# Nanobody design against a Bacillota DNA-binding protein

Target, a DNA-binding protein from Bacillota: MGITAITKETRRMSYDEVLESCGMMQLKCLAALVFVGLPLTANELAKKMANSGAIPYFDRNFVHPRLNELVEKGLVEVKGKRKCTVTGKTCAEYYLSDEGMKVILQLL

Starting nanobody (both chains numbered sequentially): QVQLVESGGGLVQAEGSLRLSCLVSGDTSNTLFAGWYRQAPGKQREFVARIILGSNTQYADSVRGRFTISKDNSKKTLYLQMGSLQPEDTAVYYCRLGSRTSYWGQGTQVTVSS

A model of the two together, with the target as the first chain:
């Protein structure tokens, strides 16, 4: 059952409740996506977050599990696949959903 | 527990400059952003400048080009360098550190005389 199906079956959570359900690294990923403003692959996002100091060093594993969790929550969407600028390999690119954008902007 | 102490406010003539400091203490490992807000008498508090995720800066349109936010991690201090000050910049300036919870300083008064 996908996040969309779960959302249709349950009461809509307030933005405060959604924020409380998110771990700090999930929130960092949301904030980084809103700052960049473009869909990114997991490695591209990890590289930007390492360069800015949001994570201690470049490692996809800080980011990719968080992106999967955020997709499950309906806060991030897979927007397509494309050649990653970091690895040269075709992989998923991610961006904020409409709900994810509203949630993180409420915090900022 | 995080605490913020602002300093550097005062009275300055128009076109003058000031540098505000915000000394940060406590555990900041879970911070999304650090920034400055201001509140003029009779007005709502408004955003001035912030650093997001360590190094990414944003500014309100009214201060862009005149104010510069920066930080010194070794001194645990957030700065706001204010240049070309105008009477409209008169306000109490607040430092903010935010994640799910926001921490605010007590504020420092900046008064710009014409």
């Amino acid at each position: 059952m996908g996040i969309t199906a779960i959302t249709k079956e349950t009461r809509r959570m307030s933005y405060d409740e959604v924020l409380e359900s998110c771990g700090m690294m999930q929130l960092k990923c949301l904030a980084a996506l809103v700052f960049v403003g473009l869909p990114l692959t997991a490695n591209e996002l990890a590289k930007k977050m390492a360069n800015s100091g949001a994570i201690p060093y470049f490692d996809r594993n800080f980011v990719h599990p968080r992106l999967n969790e955020l997709v499950e929550k309906g806060l991030v969407e897979v927007k397509g696949k494309r050649k990653c600028t970091v690895t040269g390999k075709t992989c998923a690119e991610y961006y904020l959903s409409d709900e994810g954008m509203k949630v993180i902007l409420q915090l900022l | 527990q995080v605490q913020l102490v602002e300093s550097g406010g005062g009275l300055v003539q128009a076109e003058g400059s000031l540098r505000l400091s915000c000394l940060v203490s406590g555990d900041t490992s879970n911070t999304l952003f650090a920034g400055w807000y201001r509140q003029a008498p009779g007005k709502q508090r408004e955003f001035v400048a912030r650093i997001i995720l360590g190094s990414n800066t944003q500014y309100a349109d009214s201060v862009r080009g005149r104010f510069t936010i920066s930080k010194d991690n070794s001194k645990k201090t957030l700065y706001l360098q204010m240049g070309s000050l105008q009477p409209e910049d008169t306000a109490v300036y607040y430092c903010r550190l935010g994640s799910r919870t926001s921490y605010w300083g007590q504020g420092t008064q900046v008064t710009v005389s014409s």

All structures and binding effects here were computed, and would need confirmation by experiment.

## Step 1: L53I+S99G

Binder L53, in CDR2, lay against target K28, A31, A32 and A54 and made a backbone hydrogen bond to target S52. S99, in CDR3, only grazed target M24 and L107.

Together the edits were predicted to be neutral, and the starting design remained the running best. I53 kept target A31, A32 and the hydrogen bond but lost K28 and A54, while G99 hardly met the target. Binder I52 gained target A31 and L108 as N30 lost target M24, so gains and losses may have cancelled.

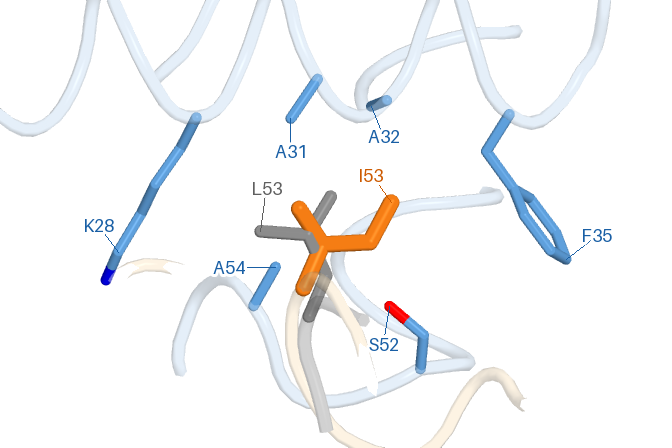
L53I beside target K28, A31, A32, F35, S52 and A54, with the old side chain gray, the new one orange and target residues blue. Only one of the repeated predictions is pictured each time, with dashes for its possible hydrogen bonds; the description keeps to bonds found in a majority of the models.

## Step 2: L32K

In CDR1, binder L32 rested on target M24, L27, K28 and L107.

Predicted affinity fell sharply, and the edit was dropped. The variant could not be placed reliably on the target. Lysine would bring a charge into a largely nonpolar patch, close to the like charge of target K28, which probably accounted for the loss.

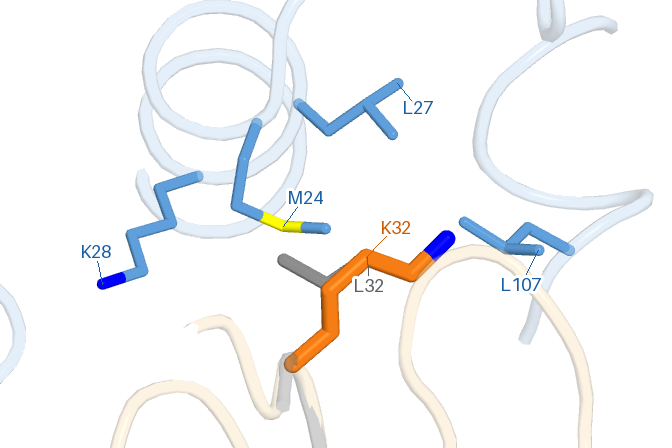
L32K, laid onto the earlier pose, with target M24, L27, K28 and L107.

## Step 3: G54L+G98R

Binder G54, in CDR2, just brushed target S52. G98, in CDR3, had no consistent contact.

The double variant was a better predicted binder and became the running best. L54 reached target A32, K48, M49 and S52, and R98 lay against target L107. Binder R50 also gained packing with target L108, although L53 lost its backbone hydrogen bond and R100 lost target L27. Both new side chains plausibly covered surface that glycine had left bare, but their shares of the gain could not be separated.

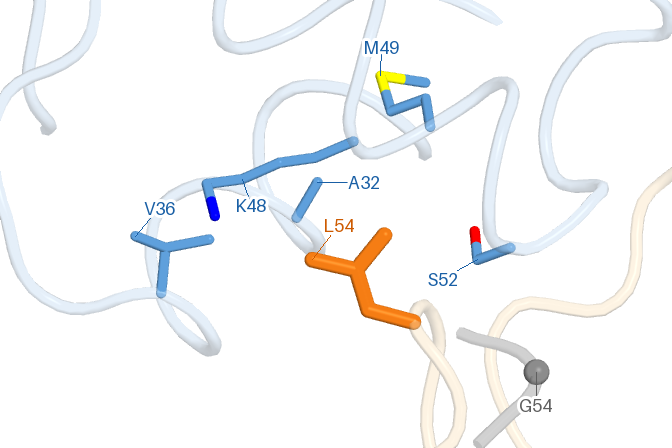
G54L with target A32, V36, K48, M49 and S52, the old binder laid onto the new pose.

## Step 4: N30S

Binder N30, in CDR1, sat against target M24.

Computed binding went down, so asparagine stayed. S30 still touched target M24, and the one contact lost lay elsewhere, between binder R50 and target L108. The shorter side chain may have let the binder settle differently, though the contacts offered no firm explanation.

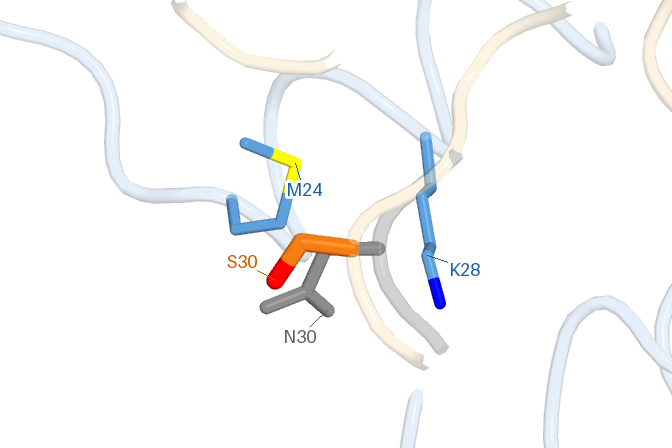
N30S beside target M24 and K28.

## Step 5: R100K

R100, in the binder's CDR3, donated hydrogen bonds to the backbone of target L19 and C22.

Predicted affinity was essentially unchanged, and the running best kept its arginine. K100 bonded to the backbone of target E20 and C22 and leaned on L27. Either long, positive side chain could apparently reach the carbonyl oxygens where this target helix gave way to a loop.

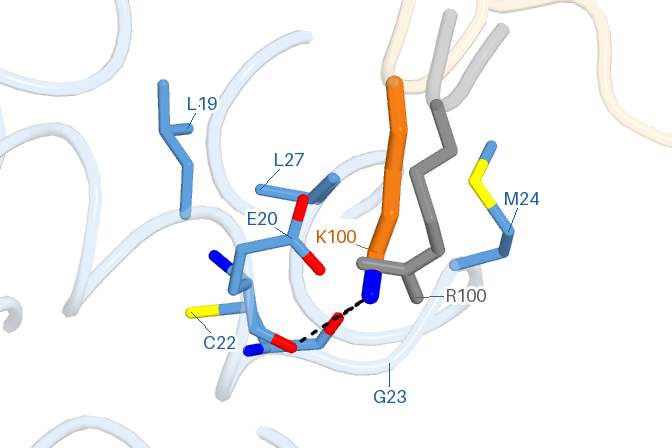
R100K among target L19, E20, C22, G23, M24 and L27.

## Step 6: R98K+S99K

Binder R98 lay along target L107, and its neighbor S99 made only glancing contact with target M24.

This pair was computed to be strongly unfavorable and was discarded. No dependable binding pose emerged. Lysine at 98 would keep the charge but lack arginine's flat guanidinium group, while lysine at 99 would add another positive charge to CDR3. This step alone could not show which mattered.

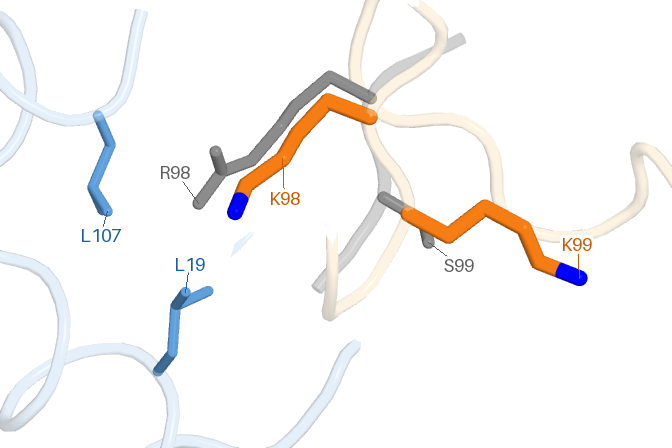
R98K+S99K with target L19 and L107.

## Step 7: I52P

Binder I52, in CDR2, touched the aromatic side chain of target F35.

Predicted affinity rose, and P52 joined L54 and R98 in the running best. Proline kept the contact with target F35, which binder F33 and R50 now shared, while binder L32 exchanged target L27 for A31. Proline restricts the backbone and stacks well against aromatic rings, so it may have shaped CDR2 in a way that let more of the binder close around F35.

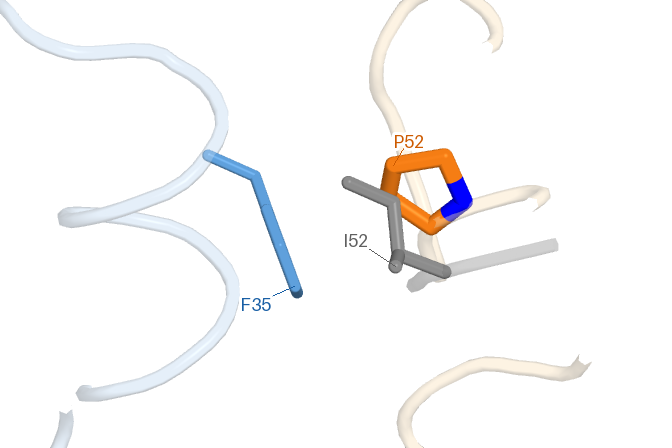
I52P next to target F35.

## Step 8: S55M

In CDR2, binder S55 both touched target F35 and formed a hydrogen bond to its backbone.

The methionine variant was a poorer predicted binder and was not kept. M55 contacted target F35 and V36, but the hydrogen bond was gone. The extra nonpolar contact seemingly did not make up for the missing hydroxyl.

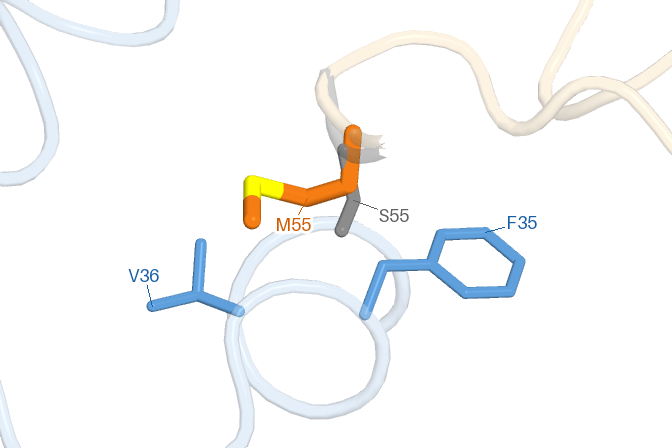
S55M with target F35 and V36.

## Step 9: S99Y

Binder S99 was still at the edge of the interface, skimming target M24.

Computed binding went down steeply, and the edit was rejected. Y99 engaged target M24 no more than serine had. Binder L53 regained its backbone hydrogen bond to target S52, but binder L32, F33 and R50 lost target A31, L107 and F35, respectively. The ring may have disturbed the binder's seating indirectly, without adding useful packing of its own.

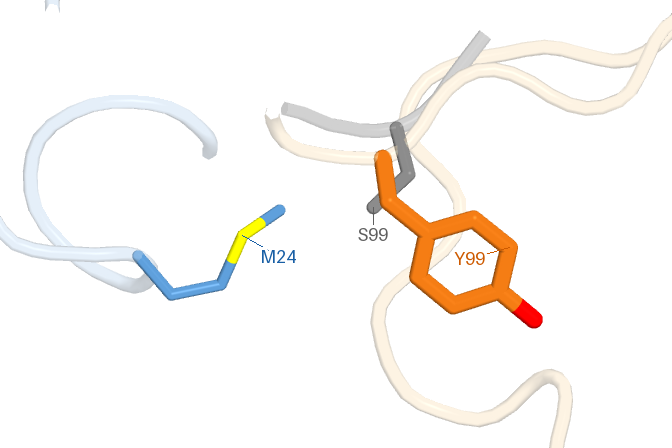
S99Y near target M24.

## Step 10: Q58V

Binder Q58, at the far end of CDR2, was another of the residues lying against target F35.

The edit was predicted to be deleterious, so glutamine was retained. V58 made no lasting contact with the target. Although more hydrophobic, valine was probably too short to reach the ring.

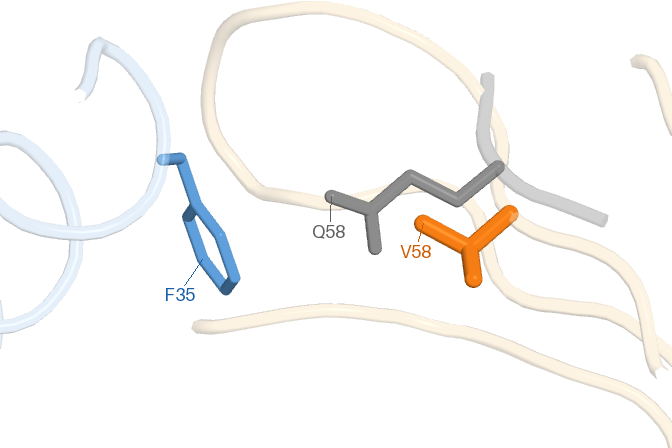
Q58V beside target F35.

## Step 11: L53R

In the running best, binder L53 nestled against target K28 and A54.

Arginine made a much poorer predicted binder and was set aside. The modelled complex was too uncertain to yield contacts. A long, positive side chain would probably fit badly beside target K28, in a spot that had accepted the compact, nonpolar leucine and isoleucine.

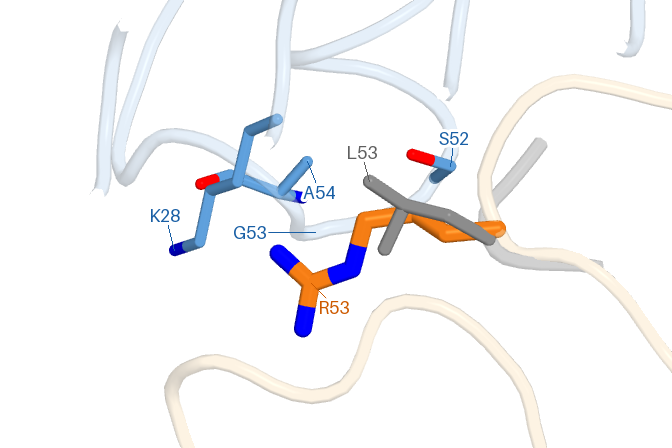
L53R, laid onto the earlier pose, with target K28, S52, G53 and A54.

## Step 12: N30M+P52I

By now binder N30 had a hydrogen bond to target K28 as well as its contact with M24. Binder P52, here returned to isoleucine, rested on target F35.

Predicted affinity fell by a wide margin, and neither edit was carried forward. M30 kept target M24 but lost the hydrogen bond. I52 still met target F35, yet binder F33 and R50 lost that ring, and binder L32 moved from target A31 back to L27. This reversed the changes of step 7, suggesting that removing proline explained part of the loss, with M30 possibly adding to it.

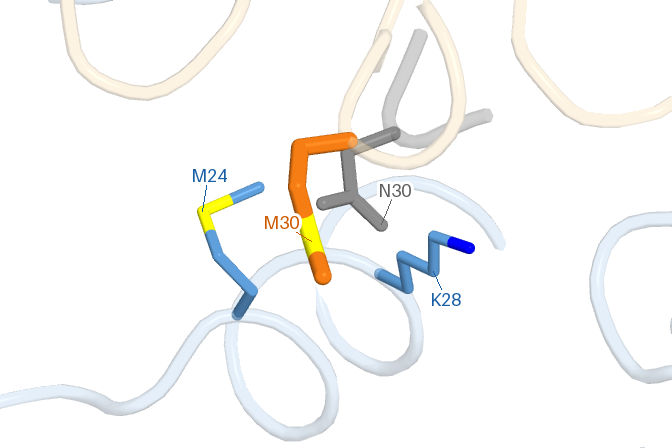
N30M with target M24 and K28.

## Step 13: R100T

Binder R100 bonded to the backbone of target L19 and C22 and, in the running best, also lay across target L27.

Threonine was computed to be highly unfavorable, leaving the running best unchanged. T100 touched only target M24, and binder L32 lost both M24 and A31. Threonine was presumably too short to reach the carbonyls, and losing that anchor may have loosened CDR1 too.

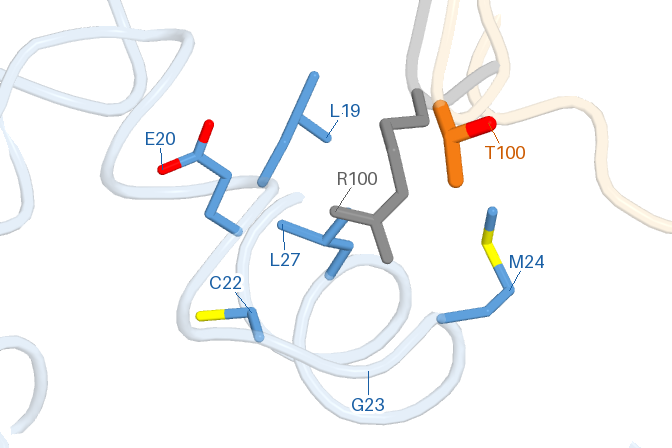
R100T among target L19, E20, C22, G23, M24 and L27.

## Step 14: R100H

This edit again replaced binder R100, with its two backbone partners, target L19 and C22, and its contact with L27.

Computed binding went down, though less than with threonine, and arginine stayed. H100 lay against target E20 and L27, and binder L32 regained L27, but neither hydrogen bond survived. Histidine seemed to supply some of the packing without the reach and steady charge of arginine or lysine.

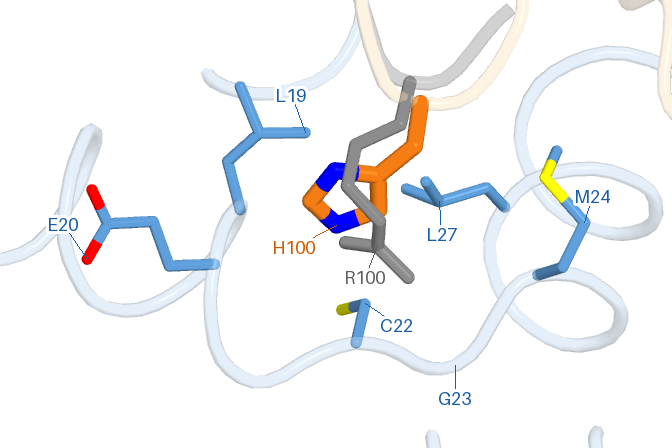
H100 from the R100H edit, with target L19, E20, C22, G23, M24 and L27.

## Step 15: L32T+R50K

Binder L32 was tucked against target M24, K28 and A31, while R50, in CDR2, flanked target F35.

The combination was predicted to be severely deleterious and was dropped. It gave no trustworthy pose. Threonine would offer the target helix less nonpolar surface, and lysine would lack a flat group to lay against F35. Either or both could have been responsible.

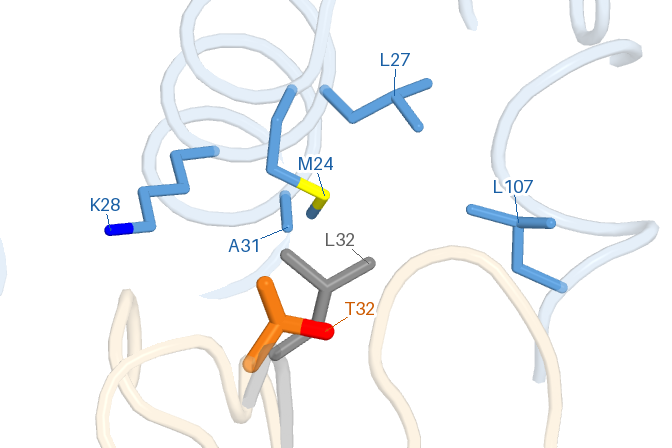
L32T, laid onto the earlier pose, with target M24, L27, K28, A31 and L107.

## Step 16: L32Q

Here binder L32, in contact with target M24, K28 and A31, was changed on its own.

The result was a far poorer predicted binder, so leucine remained. Once more the binder found no well-defined position. Glutamine is uncharged and close to leucine in size, which suggested that polarity was enough to upset this patch, in keeping with the lysine and threonine variants.

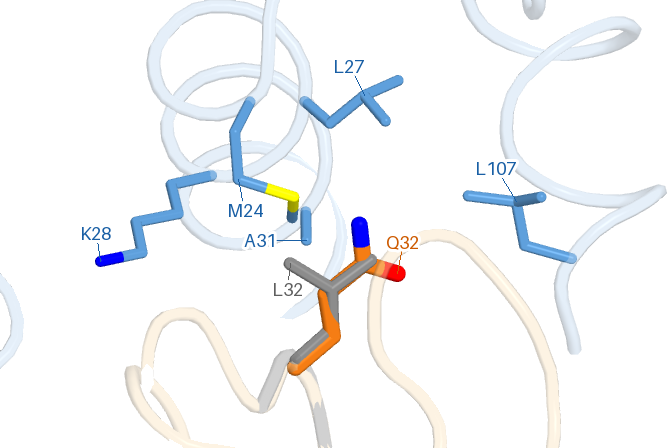
L32Q, laid onto the earlier pose, with target M24, L27, K28, A31 and L107.

## Step 17: S99K

Binder S99, with its marginal contact with target M24, was changed to lysine, this time with R98 left in place.

Computed binding went up, and the variant became the running best. K99 itself had no persistent target contact. Binder L32 gained target L27 and binder L53 gained target A31 and A32, while S55 lost both its packing and its hydrogen bond with target F35. The benefit looked indirect, and the contacts did not reveal its cause. The result also pointed to R98K as the likelier problem in step 6, although that design had lacked P52.

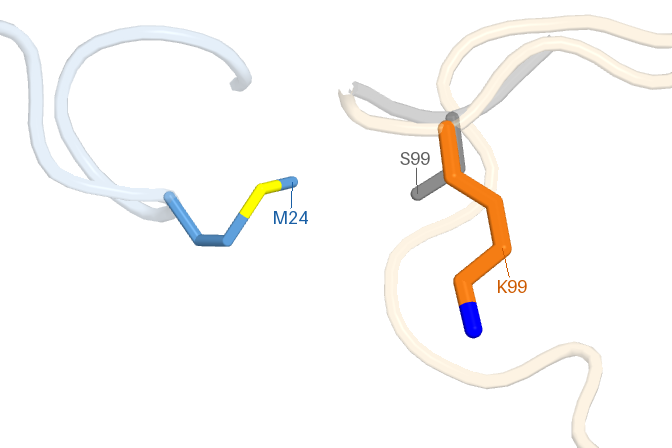
S99K near target M24.

## The best design

The best design overall carried I52P+G54L+G98R+S99K and was a far better predicted binder than the start, with a confidently modelled interface.

Final nanobody: QVQLVESGGGLVQAEGSLRLSCLVSGDTSNTLFAGWYRQAPGKQREFVARIPLLSNTQYADSVRGRFTISKDNSKKTLYLQMGSLQPEDTAVYYCRLRKRTSYWGQGTQVTVSS

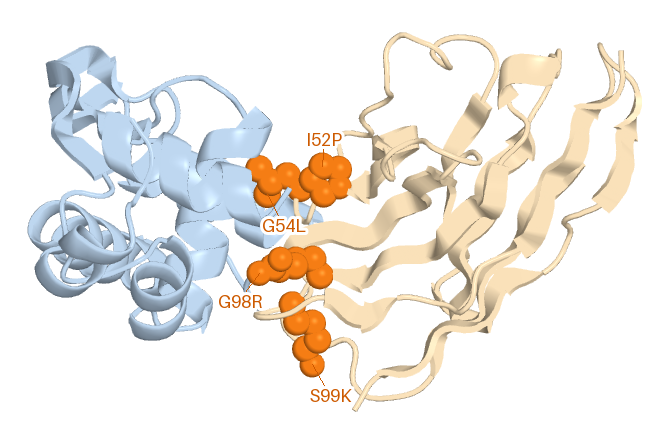
The whole final complex, with the target pale blue, the binder pale orange and the side chains that differ from the start as orange spheres.

## What the predictions favored for this target

The predictions favored nonpolar side chains along the target helix running from M24 to F35. Binder L32 covered target M24, L27, K28 and A31, and L53 covered target K28, A31, A32, F35 and A54. L54, introduced together with R98, extended this cover to target K48 and M49. Target F35 was a hub, surrounded by binder F33, R50, P52, L53 and Q58, with proline preferred over isoleucine at 52.

Around this core, the favored designs supplied hydrogen bonds, mostly to the target's backbone. Position 100 called for a long, positive donor, arginine or lysine, to reach the carbonyls from target L19 to C22. Binder N30 bonded to target K28, and N56 to the backbone of target F35. At the target's C-terminus, binder Y37 and R96 bonded to the backbone, while F33, R50 and R98 packed against L107 or L108. Y37, N56 and R96 were never varied, so their importance was untested. Lysine was favored at 99 despite making no steady contact.

The predictions argued most strongly against polar or charged residues at binder position 32, arginine at 53, tyrosine at 99 and threonine at 100. They also disfavored histidine at 100, shorter side chains at 30 and 58, and methionine in place of serine at 55.